Biochemist: The target is a bacterial HTH arsR-type domain-containing protein, with this sequence: MQQHATDTRLSADQASSLLKALADPTRQRILLQLGKGERCVCDLTSDLDLAQSKLSFHLRVLKESGLVSDRQSGRWIYYRLEPLMIRDLETWLSDLRRHCSTAAAPCCD

The starting minibinder is: GLSMEQMNSEFAELYDDVKDSSPEDQAIAFEIFTEFFAQQGYTSEADVAEFAEGLSEDQKALFLEVLRENGFEGELYDLFIKYLQ

Folding the sequences together gives this model.
Amino acid sequence: MQQHATDTRLSADQASSLLKALADPTRQRILLQLGKGERCVCDLTSDLDLAQSKLSFHLRVLKESGLVSDRQSGRWIYYRLEPLMIRDLETWLSDLRRHCSTAAAPCCD
Amino acid sequence: GLSMEQMNSEFAELYDDVKDSSPEDQAIAFEIFTEFFAQQGYTSEADVAEFAEGLSEDQKALFLEVLRENGFEGELYDLFIKYLQ
Repeated sequence: MQQHATDTRLSADQASSLLKALADPTRQRILLQLGKGERCVCDLTSDLDLAQSKLSFHLRVLKESGLVSDRQSGRWIYYRLEPLMIRDLETWLSDLRRHCSTAAAPCCD
Repeated sequence: GLSMEQMNSEFAELYDDVKDSSPEDQAIAFEIFTEFFAQQGYTSEADVAEFAEGLSEDQKALFLEVLRENGFEGELYDLFIKYLQ
């Protein structure tokens, strides 16, 4: 996936979805593992010591947010972090930071 | 394959993660669990009855509420609704 536009802005709904997906300690642990590279579900279960349905639930939430994608190869399912979605979130955060030091106009009261 | 005791433990861990989550996340979680339950070979009325006996009242109440509110279709869902009451 190399044709994603470099300056694509997240909509309010997309940003909310990404932030909700990130706001969970279990999902943060999963994302840190996937930050090291693609993982099969079996390795994630073992490395994170999670109940299988619990892992599947969190992977579903991450996939629906766009932060991860999966692929099936034979009987194995592999998950990877989506770097372009991470960059879009970085851009969204950078927009918040860009003008935060701007002084307020004088109050007109 | 997981034993029924292990299935109760699987549900308990999932429940603890989602009991304070949004209704939408609870629905996703319990749909995933129901699919997992069937994948482990548990599809009979006796299986569902045994599973339900191993759950706490709070666990049963939430599962039942989510199933009733989301209109899941299928024999296994009907059996869960019957035995979680």

Structural biologist: Every structure and outcome here is a computed prediction, with no binding measured.

Biochemist: Does binding get worse or better with D17E and S22D?

Structural biologist: Better, the prediction says, so this variant becomes the parent. On binder helix 1, the longer E17 keeps the salt bridge to target K54 and hydrogen bond to H58, and also reaches T26, though it nears the like-charged target D24. In a binder loop, D22 pairs with target K20, where serine had no steady contact. Binder E13 and E35 also gain salt bridges, to target K54 and R60. Either mutation could be responsible.

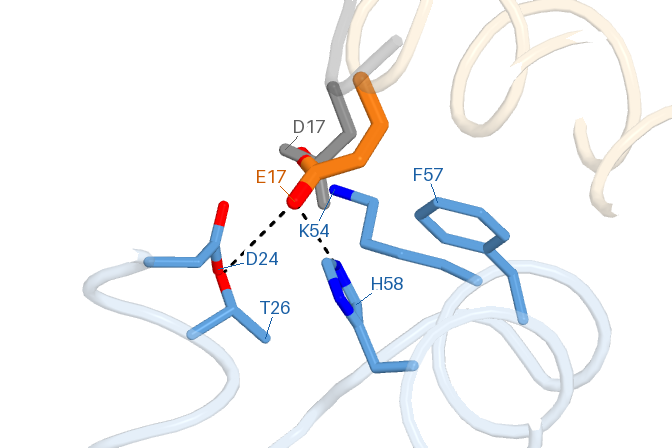
D17E beside target D24, T26, K54 and H58, with the old side chain gray, the new one orange and target residues blue. Each close-up shows one of several predicted models, with close polar atoms joined by dashes; the description keeps to bonds found in a majority of the models.

Biochemist: Does a variant with E17V and E24G bind more tightly or more loosely than the parent?

Structural biologist: More loosely, as modelled, so the parent stays. V17 rests against target K54 and F57 but cannot form glutamate's salt bridge or hydrogen bonds. Binder E24, on helix 2, only grazed target K20, so I suspect position 17 matters more.

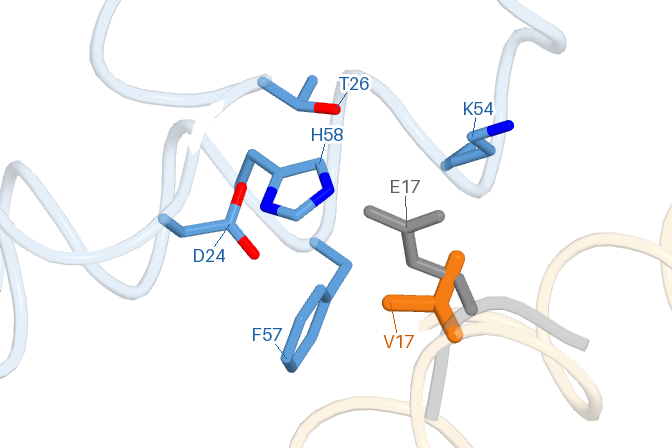
E17V near target T26, K54, F57 and H58.

Biochemist: Could A29E and F36M cost the binder some grip?

Structural biologist: Yes, the predicted grip loosens greatly, and we drop them. No reliable bound arrangement emerges. In the parent's helix 2, A29 lies against target F57, and F36 against Q52 and S53. Pushing a larger, charged side chain against an aromatic ring is a plausible cause.

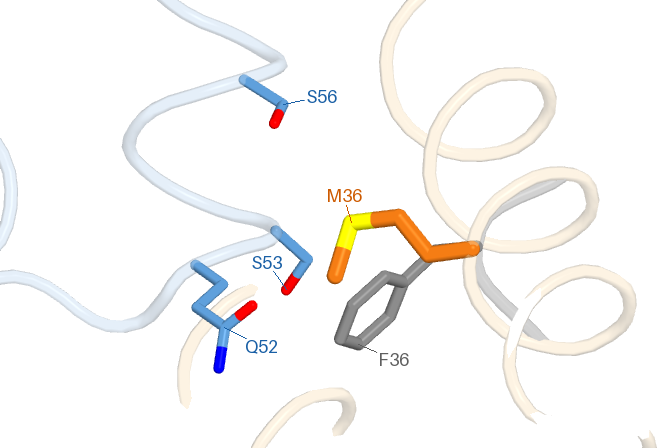
F36M overlaid on the parent's pose, near target Q52, S53 and S56.

Biochemist: With L2F and F36L, would you call the binder stronger or weaker?

Structural biologist: Stronger, by prediction, and this is the new parent. Near the binder's N-terminus, F2 settles against target Q52, which leucine only brushed. L36 touches target Q52 and S53 more lightly than phenylalanine did, while binder E10 and E13 gain packing against S53 and K54, respectively. Moving the bulk may let helix 1 seat more closely.

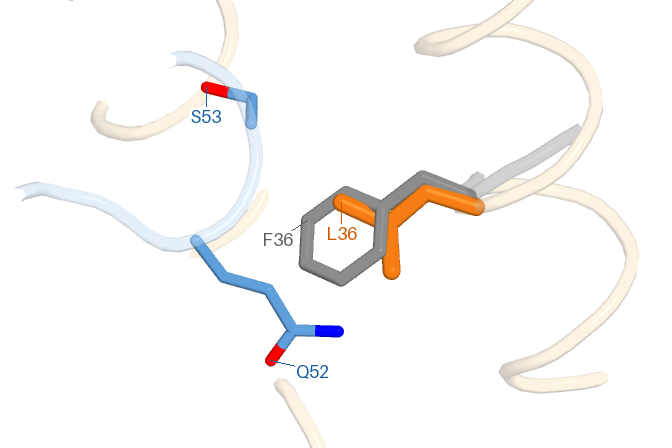
F36L beside target Q52 and S53.

Biochemist: Is binding gained or reduced with I32T and F63I?

Structural biologist: Gained, in the model, and both are carried forward. On binder helix 2, T32 keeps isoleucine's contacts with target S56 and R60 and adds F57. A smaller, polar side chain may suit that partly polar patch. Position 63, on helix 4, has no steady target contact either way, but an indirect contribution is possible.

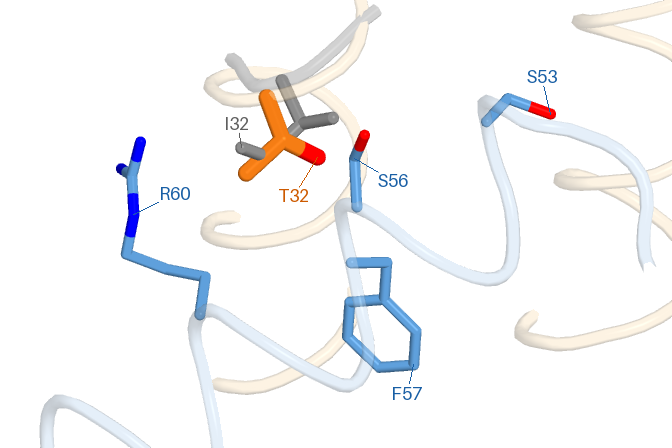
I32T among target S53, S56, F57 and R60.

Biochemist: Do E10N and D25V make binding worse or better?

Structural biologist: Much worse, most likely, so the parent stands. The model cannot place this variant with confidence. In the parent, E10 on helix 1 hydrogen-bonds to the backbone of target Q52 and S53, while D25 on helix 2 pairs with target K20 and touches F57. Both mutations remove a charge that may help anchor the binder.

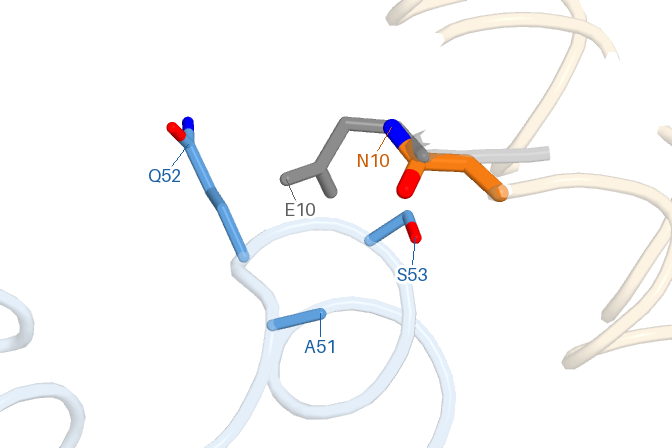
E10N near target A51, Q52 and S53.

Biochemist: Would L14K with E24K bind more tightly or more loosely?

Structural biologist: Far more loosely, by prediction, with no dependable pose, so neither is kept. Binder L14, on helix 1, covers target S53 and F57, and the parent's E24 now forms a salt bridge with target K20. The lysines would presumably put charge into a nonpolar contact and turn an attraction into repulsion.

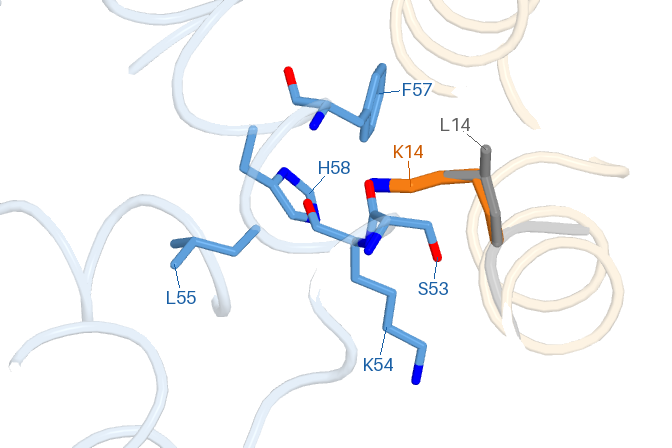
L14K overlaid on the parent's pose, near target S53, K54 and F57.

Biochemist: Could V18F and L36Y loosen the grip?

Structural biologist: Yes, the computed grip loosens sharply, and the parent stays. On binder helix 1, F18 meets target F57 just as valine did. Y36 retains target Q52 but loses S53, and binder F2 and E13 lose packing against target Q52 and K54. The larger rings may prop the surfaces apart.

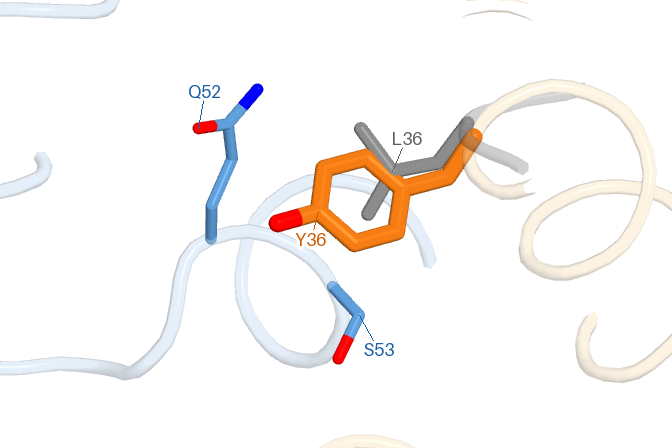
L36Y beside target Q52 and S53.

Biochemist: Would E13S and T32I give a stronger or weaker binder?

Structural biologist: A much weaker one is predicted, so we discard it. On binder helix 1, E13 lies against target A51 and K54 and pairs with the lysine's charge. The short, neutral serine hardly reaches either. Restoring I32 also gives up target F57, so both mutations may contribute.

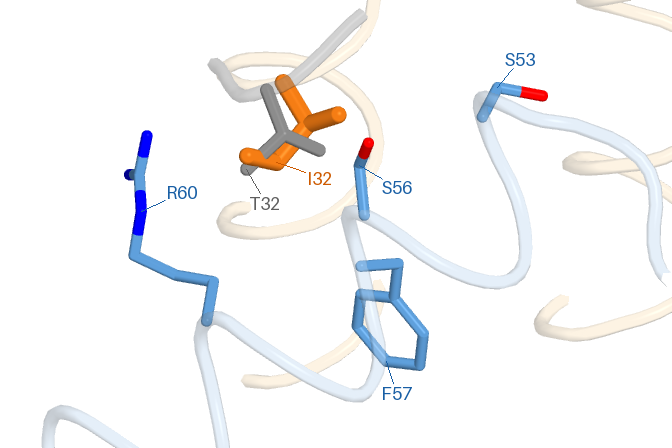
T32I among target S53, S56, F57 and R60.

Biochemist: Do we gain or lose binding with E10D and D22N?

Structural biologist: We lose some, as modelled, and keep the parent. Binder D10 still hydrogen-bonds to target Q52 and S53, but the contact with A51 and the bond from its own backbone to S53 disappear. Neutral N22 lets go of target K20, and binder E13 and D25 lose their salt bridges too.

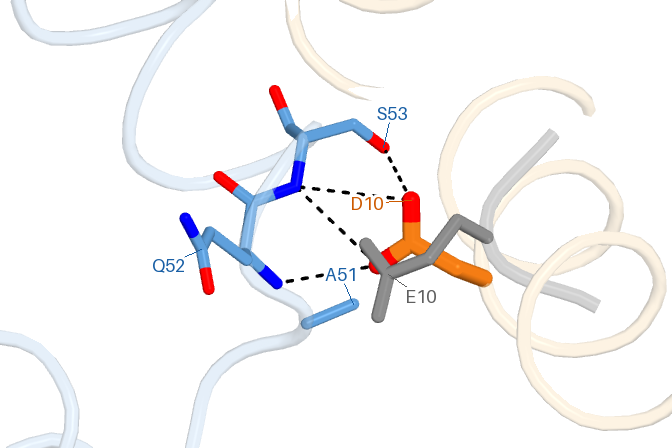
E10D beside target A51, Q52 and S53.

Biochemist: Is binding worse or better with D22Y and I28K?

Structural biologist: Far worse, most likely, and the parent is unchanged. The prediction finds no trustworthy pose. Tyrosine cannot replace binder D22's salt bridge with target K20. I28, on binder helix 2, nestles against target F57, R60 and V61, where lysine would bring a positive charge beside arginine and nonpolar side chains.

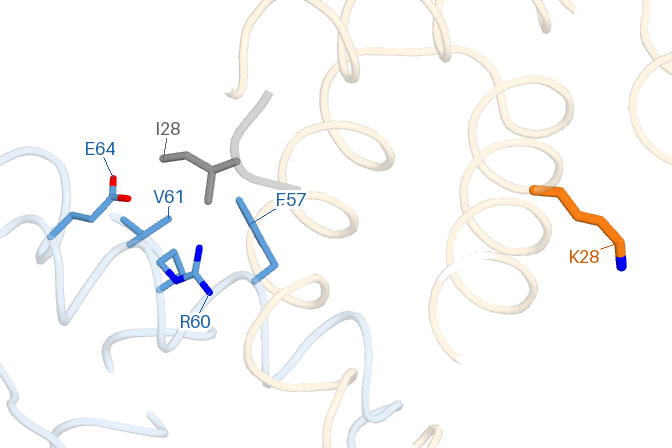
I28K overlaid on the parent's pose, near target F57, R60, V61 and E64.

Biochemist: Does E10D paired with D22E bind more tightly or more loosely than the parent?

Structural biologist: More loosely, the model says, so it is set aside. Binder E22 keeps the charge yet makes no steady contact with target K20. D10 again loses target A51, and binder E13 again parts from K54. That repeat suggests the shorter acid at position 10 shifts helix 1, although position 22 changes in both variants.

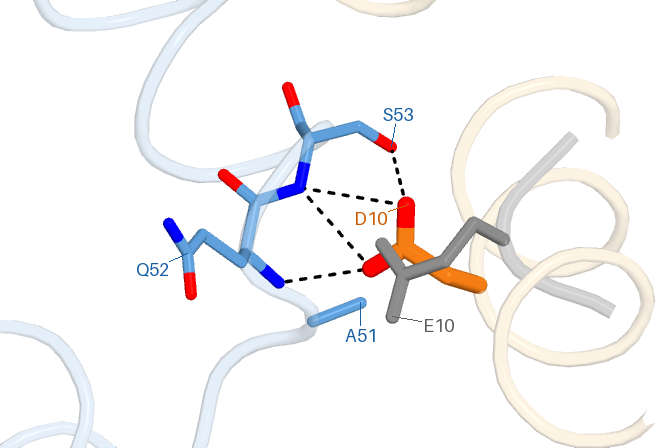
E10D with target A51, Q52 and S53.

Biochemist: Could F2N and E13W cost any grip?

Structural biologist: Yes, a great deal in the prediction, so neither is adopted. Binder N2 only skims target Q52, where the ring made broad contact. W13 still touches target A51 but gives up K54, and binder E17 loses its hydrogen bond to target T26. Bulk seems a poor substitute for charge at position 13.

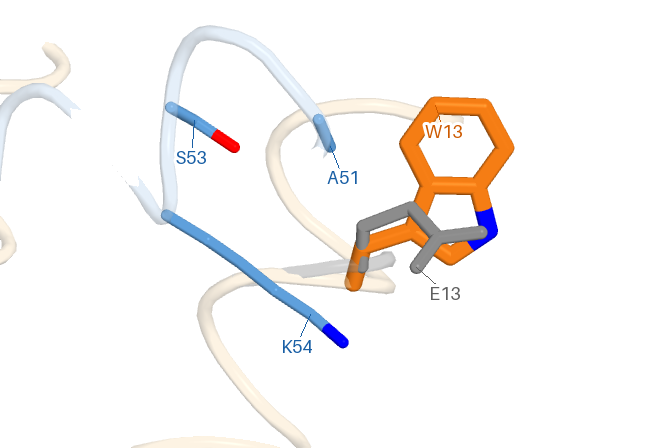
E13W near target A51, S53 and K54.

Biochemist: Would you call the E10F and I28V variant stronger or weaker?

Structural biologist: Much weaker, as computed, with no convincing placement, so the parent remains. Phenylalanine's side chain cannot accept the hydrogen bonds that binder E10 takes from target Q52 and S53. Valine also shortens binder I28, which faces target F57, R60 and V61. I suspect the lost hydrogen bonds more, but cannot separate the effects.

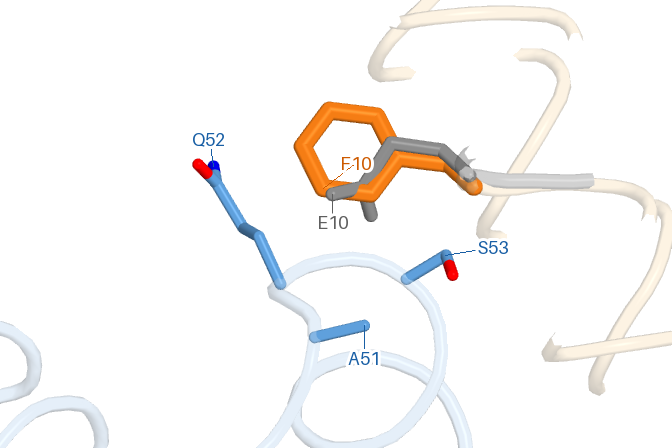
E10F overlaid on the parent's pose, near target A51, Q52 and S53.

Biochemist: Is binding gained or reduced with E17N and E35K?

Structural biologist: Greatly reduced, by prediction, and we keep neither. Binder N17 holds the hydrogen bond to target H58 but loses T26 and the salt bridge with K54. On binder helix 2, K35 puts a like charge beside target R60, where glutamate attracted it. Both mutations remove acids facing a basic surface.

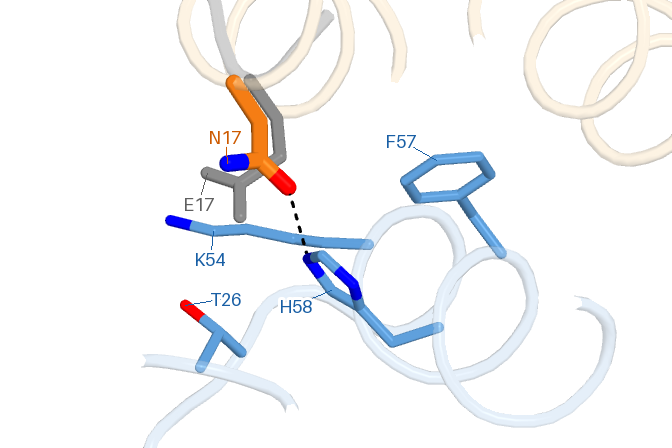
E17N near target T26, K54, F57 and H58.

Biochemist: Do E10S and D25W leave binding worse or better?

Structural biologist: Much worse, most likely, so the parent holds. Binder S10 still bonds to target S53 but misses the Q52 and S53 backbone bonds that glutamate accepted. W25 spreads over target K20, R27, F57 and V61 while forfeiting the K20 salt bridge. The added surface apparently does not repay the lost polar contacts.

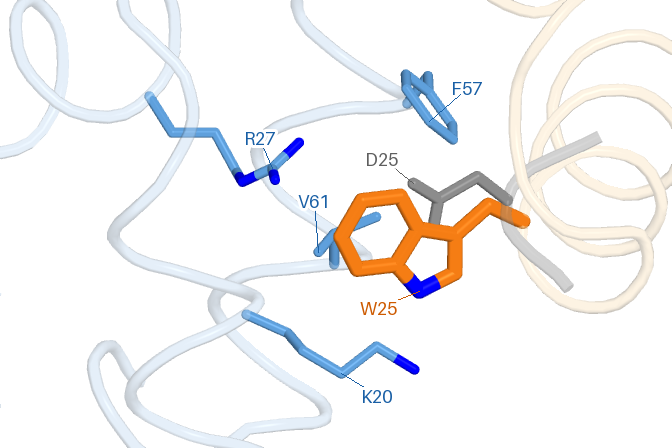
D25W among target K20, R27, F57 and V61.

Biochemist: With L14A and E17R, is binding tighter or looser?

Structural biologist: Far looser in the model, which settles on no credible pose, so we drop the pair. Alanine removes most of the binder side chain covering target S53 and F57. Arginine at binder position 17 would face target K54 with a like charge. Either could unseat helix 1.

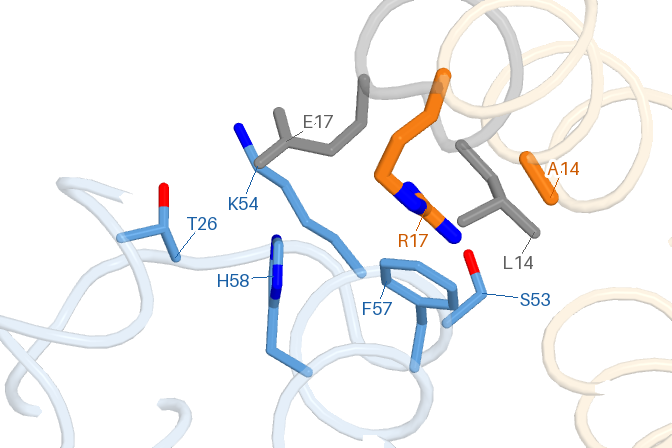
E17R and L14A near target T26, S53, K54, F57 and H58.

Biochemist: Could E13R and I28V cost the binder grip?

Structural biologist: Yes, the predicted grip loosens greatly, and the parent stays. Binder R13 touches target A51 but abandons K54, as expected from the reversed charge. The shorter V28 keeps target F57 and R60 but loses V61. Binder E31 gains a salt bridge to target R60, apparently too little to compensate.

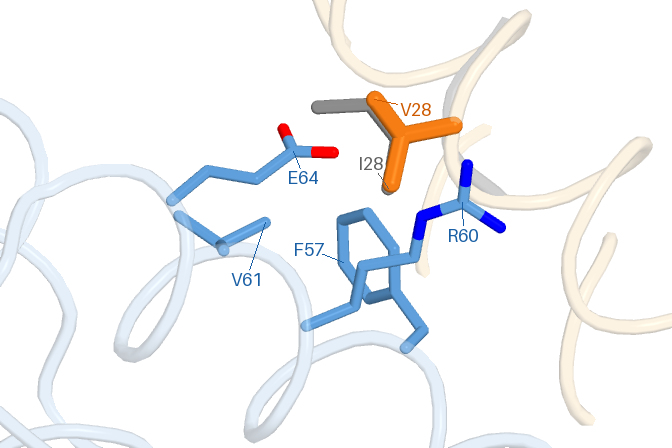
I28V near target F57, R60, V61 and E64.

Biochemist: Which design is best overall?

Structural biologist: The one carrying L2F, D17E, S22D, I32T, F36L and F63I. It has a confidently modelled interface and is predicted to bind far better than the start. Its sequence is: GFSMEQMNSEFAELYDEVKDSDPEDQAIAFETFTELFAQQGYTSEADVAEFAEGLSEDQKALILEVLRENGFEGELYDLFIKYLQ

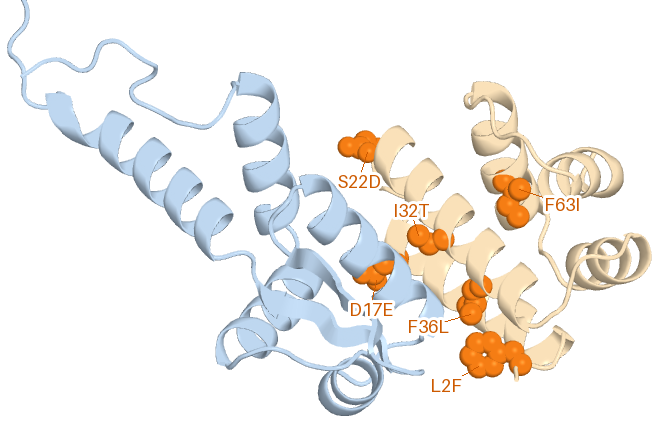
The whole final complex, with the target pale blue, the binder pale orange and side chains that differ from the start as orange spheres.

Biochemist: What does this target want from a binder?

Structural biologist: The predictions favor acids around a snug nonpolar center, though paired mutations leave each position's share uncertain. On the binder, they favor glutamate at 10 for the backbone of target Q52 and S53, and at 13 and 17 for target K54, with E17 also reaching T26 and H58. Binder D22, E24 and D25 pair with target K20, and E35 with target R60.

Binder L14, V18, I28 and A29 surround target F57 with aliphatic side chains, joined by the small, polar T32. Near target Q52, the favored combination is an aromatic ring at binder position 2 and leucine at 36. The predictions argue against neutralizing or reversing the acids, shortening E10, putting charge into the contacts around target F57, or trading salt bridges for bulk.